The target was a CheW-like domain-containing protein from Myxococcia, or possibly a single domain of it. The binding site spread across several strands and adjoining loops, mixing hydrophobic patches with charged side chains. The starting design was a 68-residue minibinder with three helices.

Target sequence: METSEARKEWLTFFLAGEEYAVAIEQVREILKAPDITEVPRAPAHVLGVIMVRGEVIAILDLRRRLGLPAATPGRQARVLVCDAGDGPRGLLVDAVSNVVRLPPSSVEALPSGIGGPSAEYIAGIGRDRDRLFILLDLAAVLRDAAPGRPVEAR

Starting binder sequence: MSLTSRIREYLRENAHNPSDAERAENYRARAARLRAGIRAAGYDSPQGRLYRWRLERVLSRLAILEAR

Backbone model:
Amino acid sequence: METSEARKEWLTFFLAGEEYAVAIEQVREILKAPDITEVPRAPAHVLGVIMVRGEVIAILDLRRRLGLPAATPGRQARVLVCDAGDGPRGLLVDAVSNVVRLPPSSVEALPSGIGGPSAEYIAGIGRDRDRLFILLDLAAVLRDAAPGRPVEAR
Amino acid sequence: MSLTSRIREYLRENAHNPSDAERAENYRARAARLRAGIRAAGYDSPQGRLYRWRLERVLSRLAILEAR
């Protein structure tokens, strides 16, 4: 019997020089990053919107969710249009890389006892020789979390 | 063509492939940001522990690159 593993395919991309990955079957398409239209009073994790074939798609601020510094998109910037179940969402990324398959031996789940806001978006770490991939939980990333309790003065 | 095949086709012309030197510089910058994050979040806080866990792995990959 040949070894048969159900292997998840991952689309990899860069943010702040570090390589991340998301489950490829949740990505509809990849677009060059257009000018993003800021939306007044949008939640902190929303950069704004873009227009795609007449459809308005919210662009999520993945850097903010992961605690990375803000940056102006470069020429390699792309938007990953992802399926959020209730409509498309975009993720702005610095650059796209490739599709990888990661065997279970190359994947490490987050250990117990860690936390904080960014932890809920990370499923684990993948390795391939000298490459390290932060594996994202795309369902968590795409969630439009309404602010439960704003930090603004009330 | 399947959605996954279209993505693979797109990547053949659009993928970013940094050099080993660029990767090392990126890992050094990531380590610096993680160290700053540890100071800001607190060494033993849940977020600080996540940053420390990530920092160890980043430094491990950097060491492999620097040994080349």

Every structure and outcome here was computed from models of the complex, and none was measured. Each mutant was made from the best binder so far, called the baseline, and compared with it.

The first mutant combined P18Y, R49F, R54F and L65V. Binder Pro18 had rested on target Phe14, Arg49 had grazed Gly113 and Ile114, Arg54 had formed a salt bridge with Glu18, and Leu65 had touched Asp130. All told, it was predicted to bind more weakly. Both new phenylalanines found hydrophobic partners, but the salt bridge disappeared, as did the backbone hydrogen bond between binder Pro46 and target Gly115. Those losses may have outweighed the added packing.

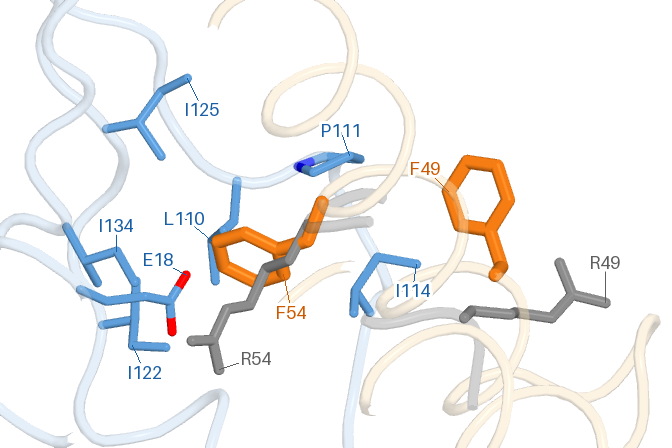
R54F and R49F near target Glu18, Pro111, Ile114 and Ile125, with old side chains in gray, new ones in orange and target residues in blue. In every panel, a dashed line is a polar contact in that particular model; the discussion ignores those that don't recur across predictions.

Y10H and H16L came next. Binder Tyr10 had packed against target Ile30 and hydrogen-bonded to Arg78, while His16 had touched Phe14 and Ala95 and hydrogen-bonded to Gln76. Predicted engagement of the target waned sharply. His10 kept both of tyrosine's partners, and Leu16 gave up only target Gln76, so the contacts hardly explained so large a drop.

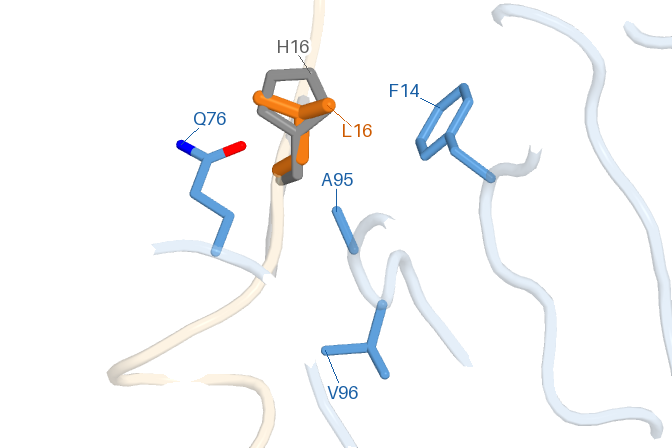
H16L beside target Phe14, Gln76, Ala95 and Val96.

Another mutant carried Y10L, N17D, R33A and L50F. Besides Tyr10, it replaced Asn17, which had brushed target Ser97, Arg33, which had bonded to the Ala16 backbone, and Leu50, which had packed on Ile114 and Ala119. Judged against the baseline, it showed diminished binding in the model. Phe50 reached more of the target, but Leu10 scarcely met Ile30, and Asp17 and Ala33 held nothing steadily. One richer contact apparently could not offset the losses.

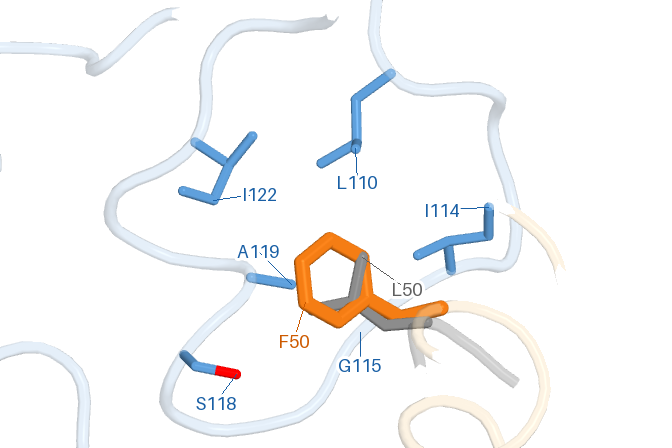
L50F among target Leu110, Ile114, Ser118, Ala119 and Ile122.

Y10F, R33L, L50M and R54G together altered the binder residues facing target Ile30 and Arg78, Ala16, Ile114 and Glu18, respectively. The computed affinity trailed the baseline's by a wide margin. Phe10 and Met50 still packed, whereas Leu33 and Gly54 made no lasting contact. Glycine also tends to destabilize a helix, which may have added to the cost.

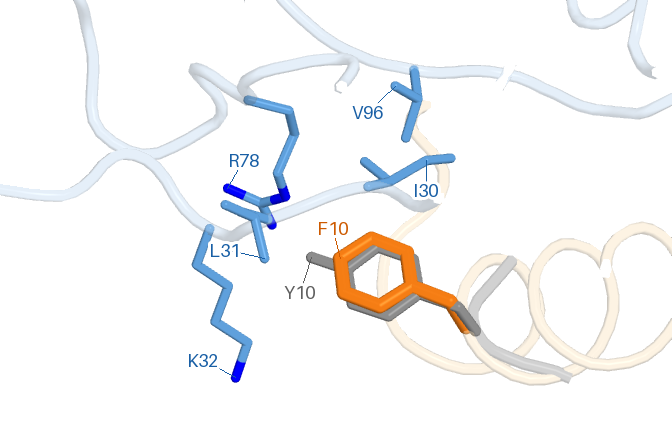
Y10F near target Ile30, Lys32 and Arg78.

Y10M alone tested the ring that lay on target Ile30 and bonded to Arg78. This mutant was expected to bind more weakly. Met10 touched target Glu29 and Ile30 but no longer Arg78, suggesting that a flexible chain bridged this spot less well than the tyrosine ring.

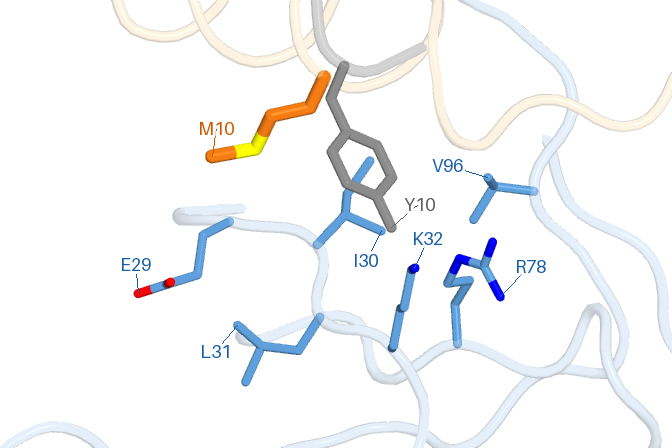
Y10M near target Glu29, Ile30 and Arg78.

V58S changed a third-helix residue that had only skimmed target Leu132. Modelled engagement waned. Ser58 skimmed the same residue, so direct contacts offered no explanation. Valine may have helped pack the binder's own helices.

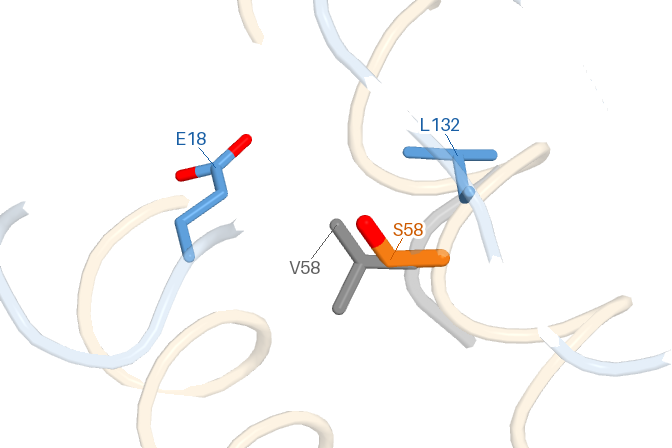
V58S with target Glu18 and Leu132.

R8K, L11F, R30A and W53F were introduced together. Binder Arg8 and Arg30 had formed salt bridges with target Glu9 and Glu18. Binder Leu11 had nestled against target Leu11 and the Val96 to Asn98 stretch, and Trp53 had covered Glu108, Leu110, Pro111 and Ile125. Against the baseline, predicted binding was greatly diminished. The binder shifted on the target, and none of the new residues kept a steady contact. Even conservative swaps can evidently be costly when several anchors change at once.

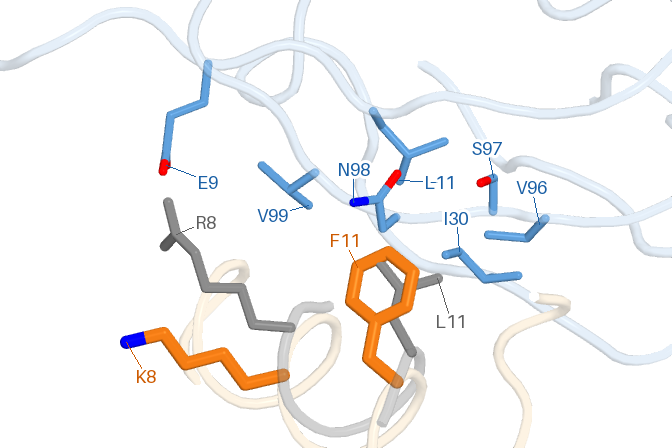
L11F and R8K near target Glu9, Leu11, Val96 and Val99.

I7A and R54K replaced the binder's Ile7, which had packed on target Ile24 and Val27, and the arginine paired with Glu18. The expected affinity fell far short of the baseline's. Ala7 touched target Ile30 instead, and Lys54 formed no salt bridge, only grazing Ile122 and Ile125. The likely problem was that neither filled its hydrophobic surroundings.

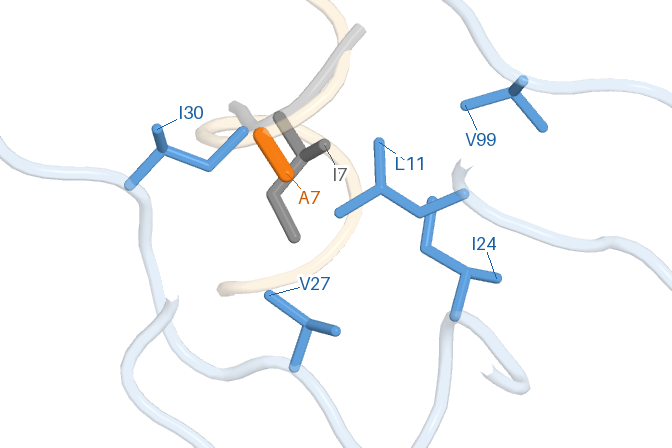
I7A near target Ile24, Val27 and Ile30.

Q47E changed a glutamine that had lain on target Gly116 and hydrogen-bonded to Ser118. On balance, this mutant was predicted to bind more strongly, and it became the baseline. Glu47 lost the hydrogen bond but packed on target Gly116 and Pro117, while binder Pro46 gained Ile114. A negative charge near a helix's N-terminus is often stabilizing, and it may have helped seat this end against the loop.

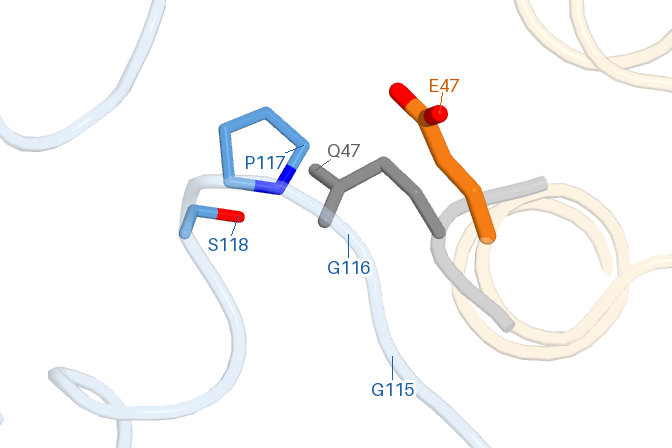
Q47E beside target Gly116, Pro117 and Ser118.

Y10H, L11R, E47S and R57K followed. The first three removed the binder side chains at target Ile30, Val96 and Pro117, and the fourth replaced an arginine paired with Glu108. Computed engagement weakened greatly. Lys57 kept the salt bridge, but His10 left target Ile30, Arg11 lost target Leu11 and Val96, and Ser47 barely reached the loop. Putting polar groups on the hydrophobic face of the first helix was a plausible cause.

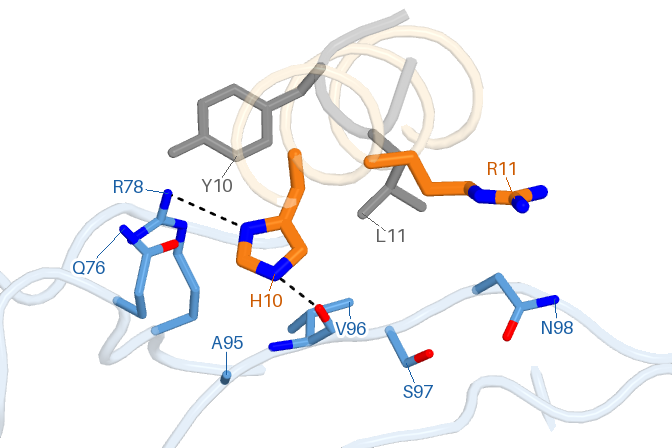
Y10H and L11R near target Arg78, Val96, Ser97 and Asn98, with the old binder laid onto the new pose.

L3K and Y10F changed Leu3, then only brushing target Val27 and Arg28, and the tyrosine at Ile30 and Arg78. Relative to the baseline, the pair conferred improved binding in the model, and both were carried forward. Lys3 packed on target Glu25 and hydrogen-bonded to its backbone, while Phe10 packed on Ile30 and Arg78. The tyrosine hydroxyl thus seemed dispensable, although the gain could not be assigned to either mutation.

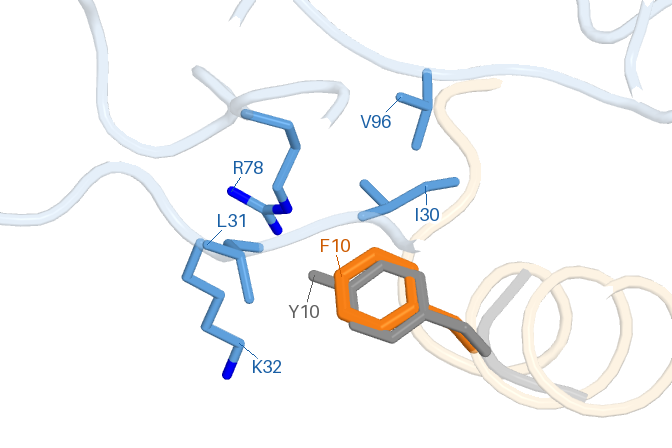
Y10F against target Ile30 and Arg78.

The next mutant combined R23K, R30K, R33H and P46I. The three arginines had engaged target Asp130, Glu18 and the Ala16 backbone, respectively, and Pro46 had met Ile114 and Gly115. Its predicted affinity roughly equalled the baseline's, and it was not kept. Both lysines preserved salt bridges and Ile46 packed on the same loop, perhaps compensating for His33's lost contact and the missing backbone bonds.

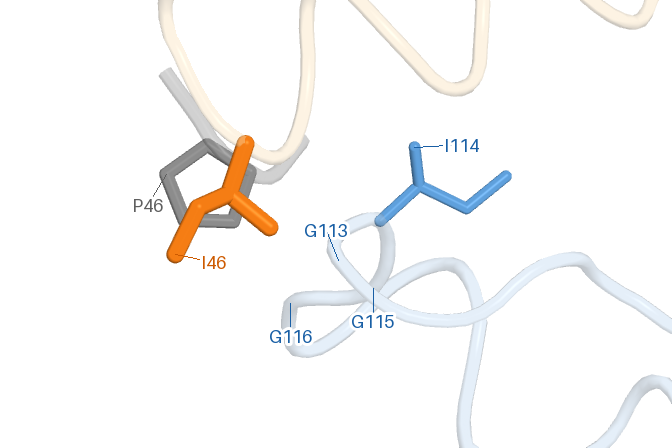
P46I beside target Ile114 and Gly115.

R33K and I64P replaced the arginine bonded to the target's Ala16 backbone and an isoleucine resting on Asp130. Overall, this mutant was expected to bind more weakly. Neither new residue held a contact, and binder Tyr27 lost its bond to the target's Asp130 backbone. Proline may have distorted the end of the third helix.

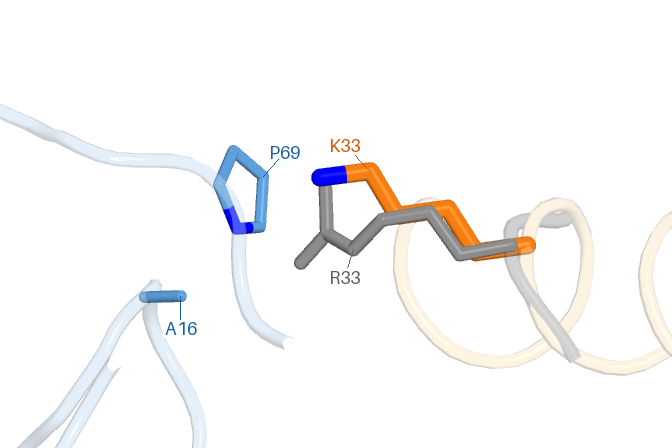
R33K near target Ala16 and Pro69.

I64V trimmed that same isoleucine at target Asp130. Modelled engagement persisted essentially unchanged, so the baseline stood. Val64 still touched the aspartate, suggesting that the extra carbon contributed little.

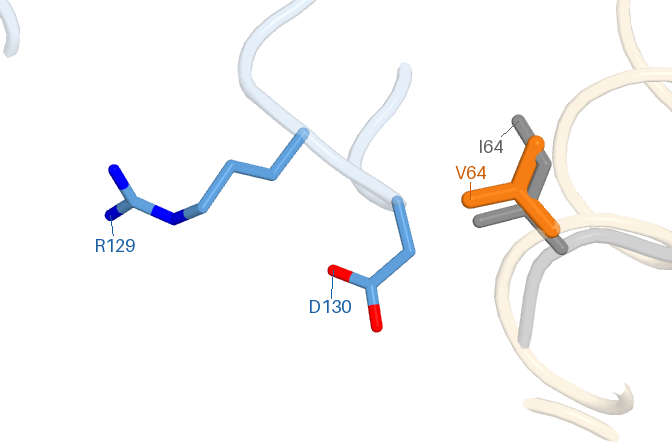
I64V near target Arg129 and Asp130.

H16L, N26R, R30Q and R54I were then combined. Binder His16 had bonded to target Gln76, Asn26 had touched Gly17, and Arg30 and Arg54 had both paired with Glu18. Judged against the baseline, the set improved predicted binding, and all four were retained. Leu16 kept its backbone bond to target Val96 and added one to Ser97, while Arg26 and Gln30 stayed on Gly17 and Glu18. Ile54 packed on target Ile125 and Ile134, and binder Arg33 took over the Glu18 salt bridge. Gaining packing while that charge stayed paired may have distinguished this mutant from earlier ones at position 54.

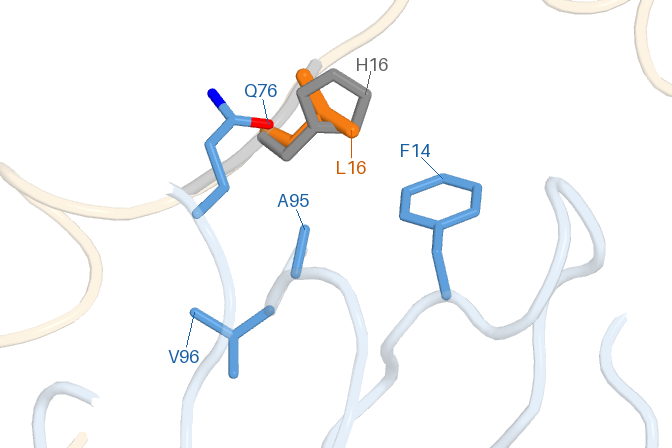
H16L near target Phe14, Ala95 and Val96.

F10Y and L50F changed the ring on target Ile30 and Arg78 and the leucine on Ile114 and Ala119. The computed affinity about matched that of the baseline, which remained in place. Tyr10 regained its hydrogen bond and Phe50 also reached target Ser118 and Ile122, but binder Glu47 left Gly116 and Pro117. These shifts may have cancelled out.

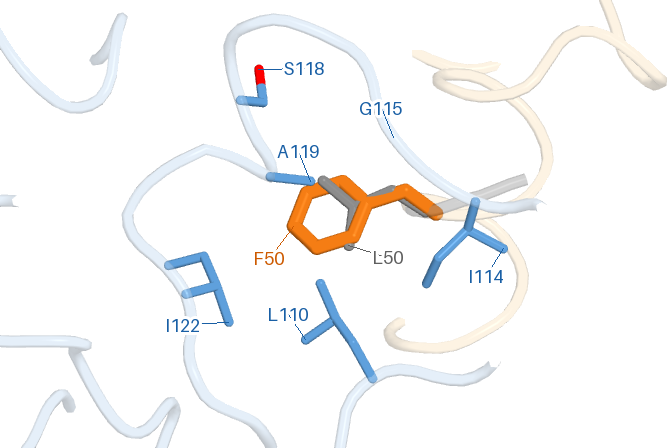
L50F among target Ile114, Ser118, Ala119 and Ile122.

K3I, R8I, L11Y and R68E replaced binder residues that had bonded to the target's Glu25 backbone, paired with Glu9, packed on target Leu11 and paired with Asp130, respectively. All told, this mutant was predicted to bind far more weakly. Those interactions all vanished, though Tyr11 still touched target Val96 and Asn98. The loss of two salt bridges probably mattered, and Glu68 may also have been repelled by the aspartate.

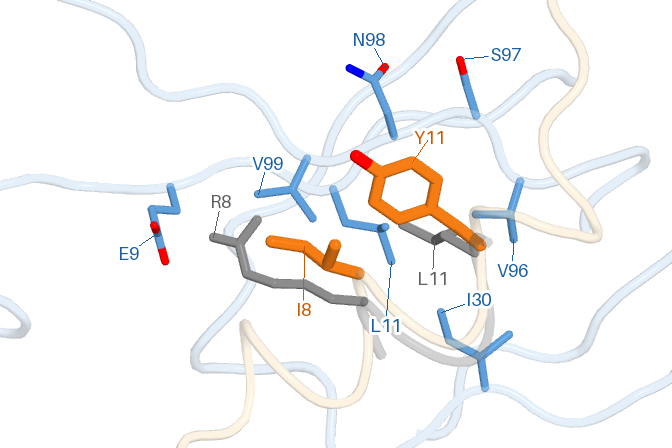
L11Y and R8I near target Glu9, Leu11, Val96 and Asn98.

The best design overall carried L3K, Y10F, H16L, N26R, R30Q, Q47E and R54I. It was predicted to bind far better than the start, with a confidently modelled interface.

Final binder sequence: MSKTSRIREFLRENALNPSDAERAERYRAQAARLRAGIRAAGYDSPEGRLYRWILERVLSRLAILEAR

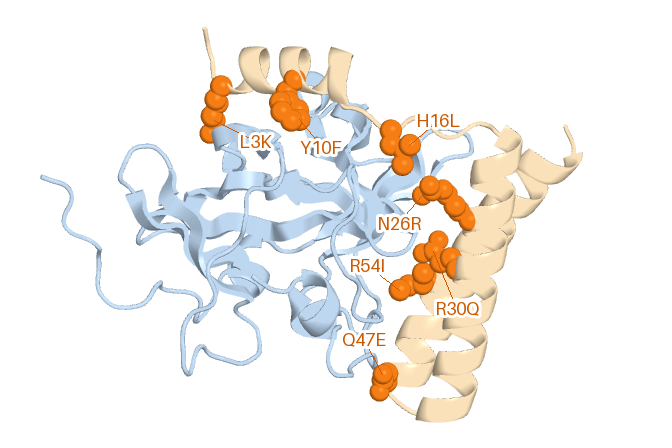
The final complex, with the target in pale blue, the binder in pale orange and side chains differing from the start as orange spheres.

For this target, the predictions favored two hydrophobic anchoring regions. On the binder's first helix, Ile7, Leu11 and a phenylalanine or tyrosine at position 10 covered the surface around target Ile24, Ile30 and Val96. On the third, Trp53, Ile54 and a leucine or phenylalanine at position 50 covered target Leu110, Ile114, Ile125 and Ile134. Around these, the models favored positive side chains facing target Glu9, Glu18, Glu108 and Asp130, supplied by binder positions 8, 33, 57, and 23 with 68. They also favored backbone pairing through binder position 16 and glutamate at 47, the only gain traced to a single mutation.

The predictions disfavored methionine at binder position 10 and serine at 58. With less certainty, since the mutations came in groups, they argued against histidine or leucine at 10, replacing Leu11, shrinking Ile7, placing glycine or proline within the third helix, and setting an acid beside target Asp130.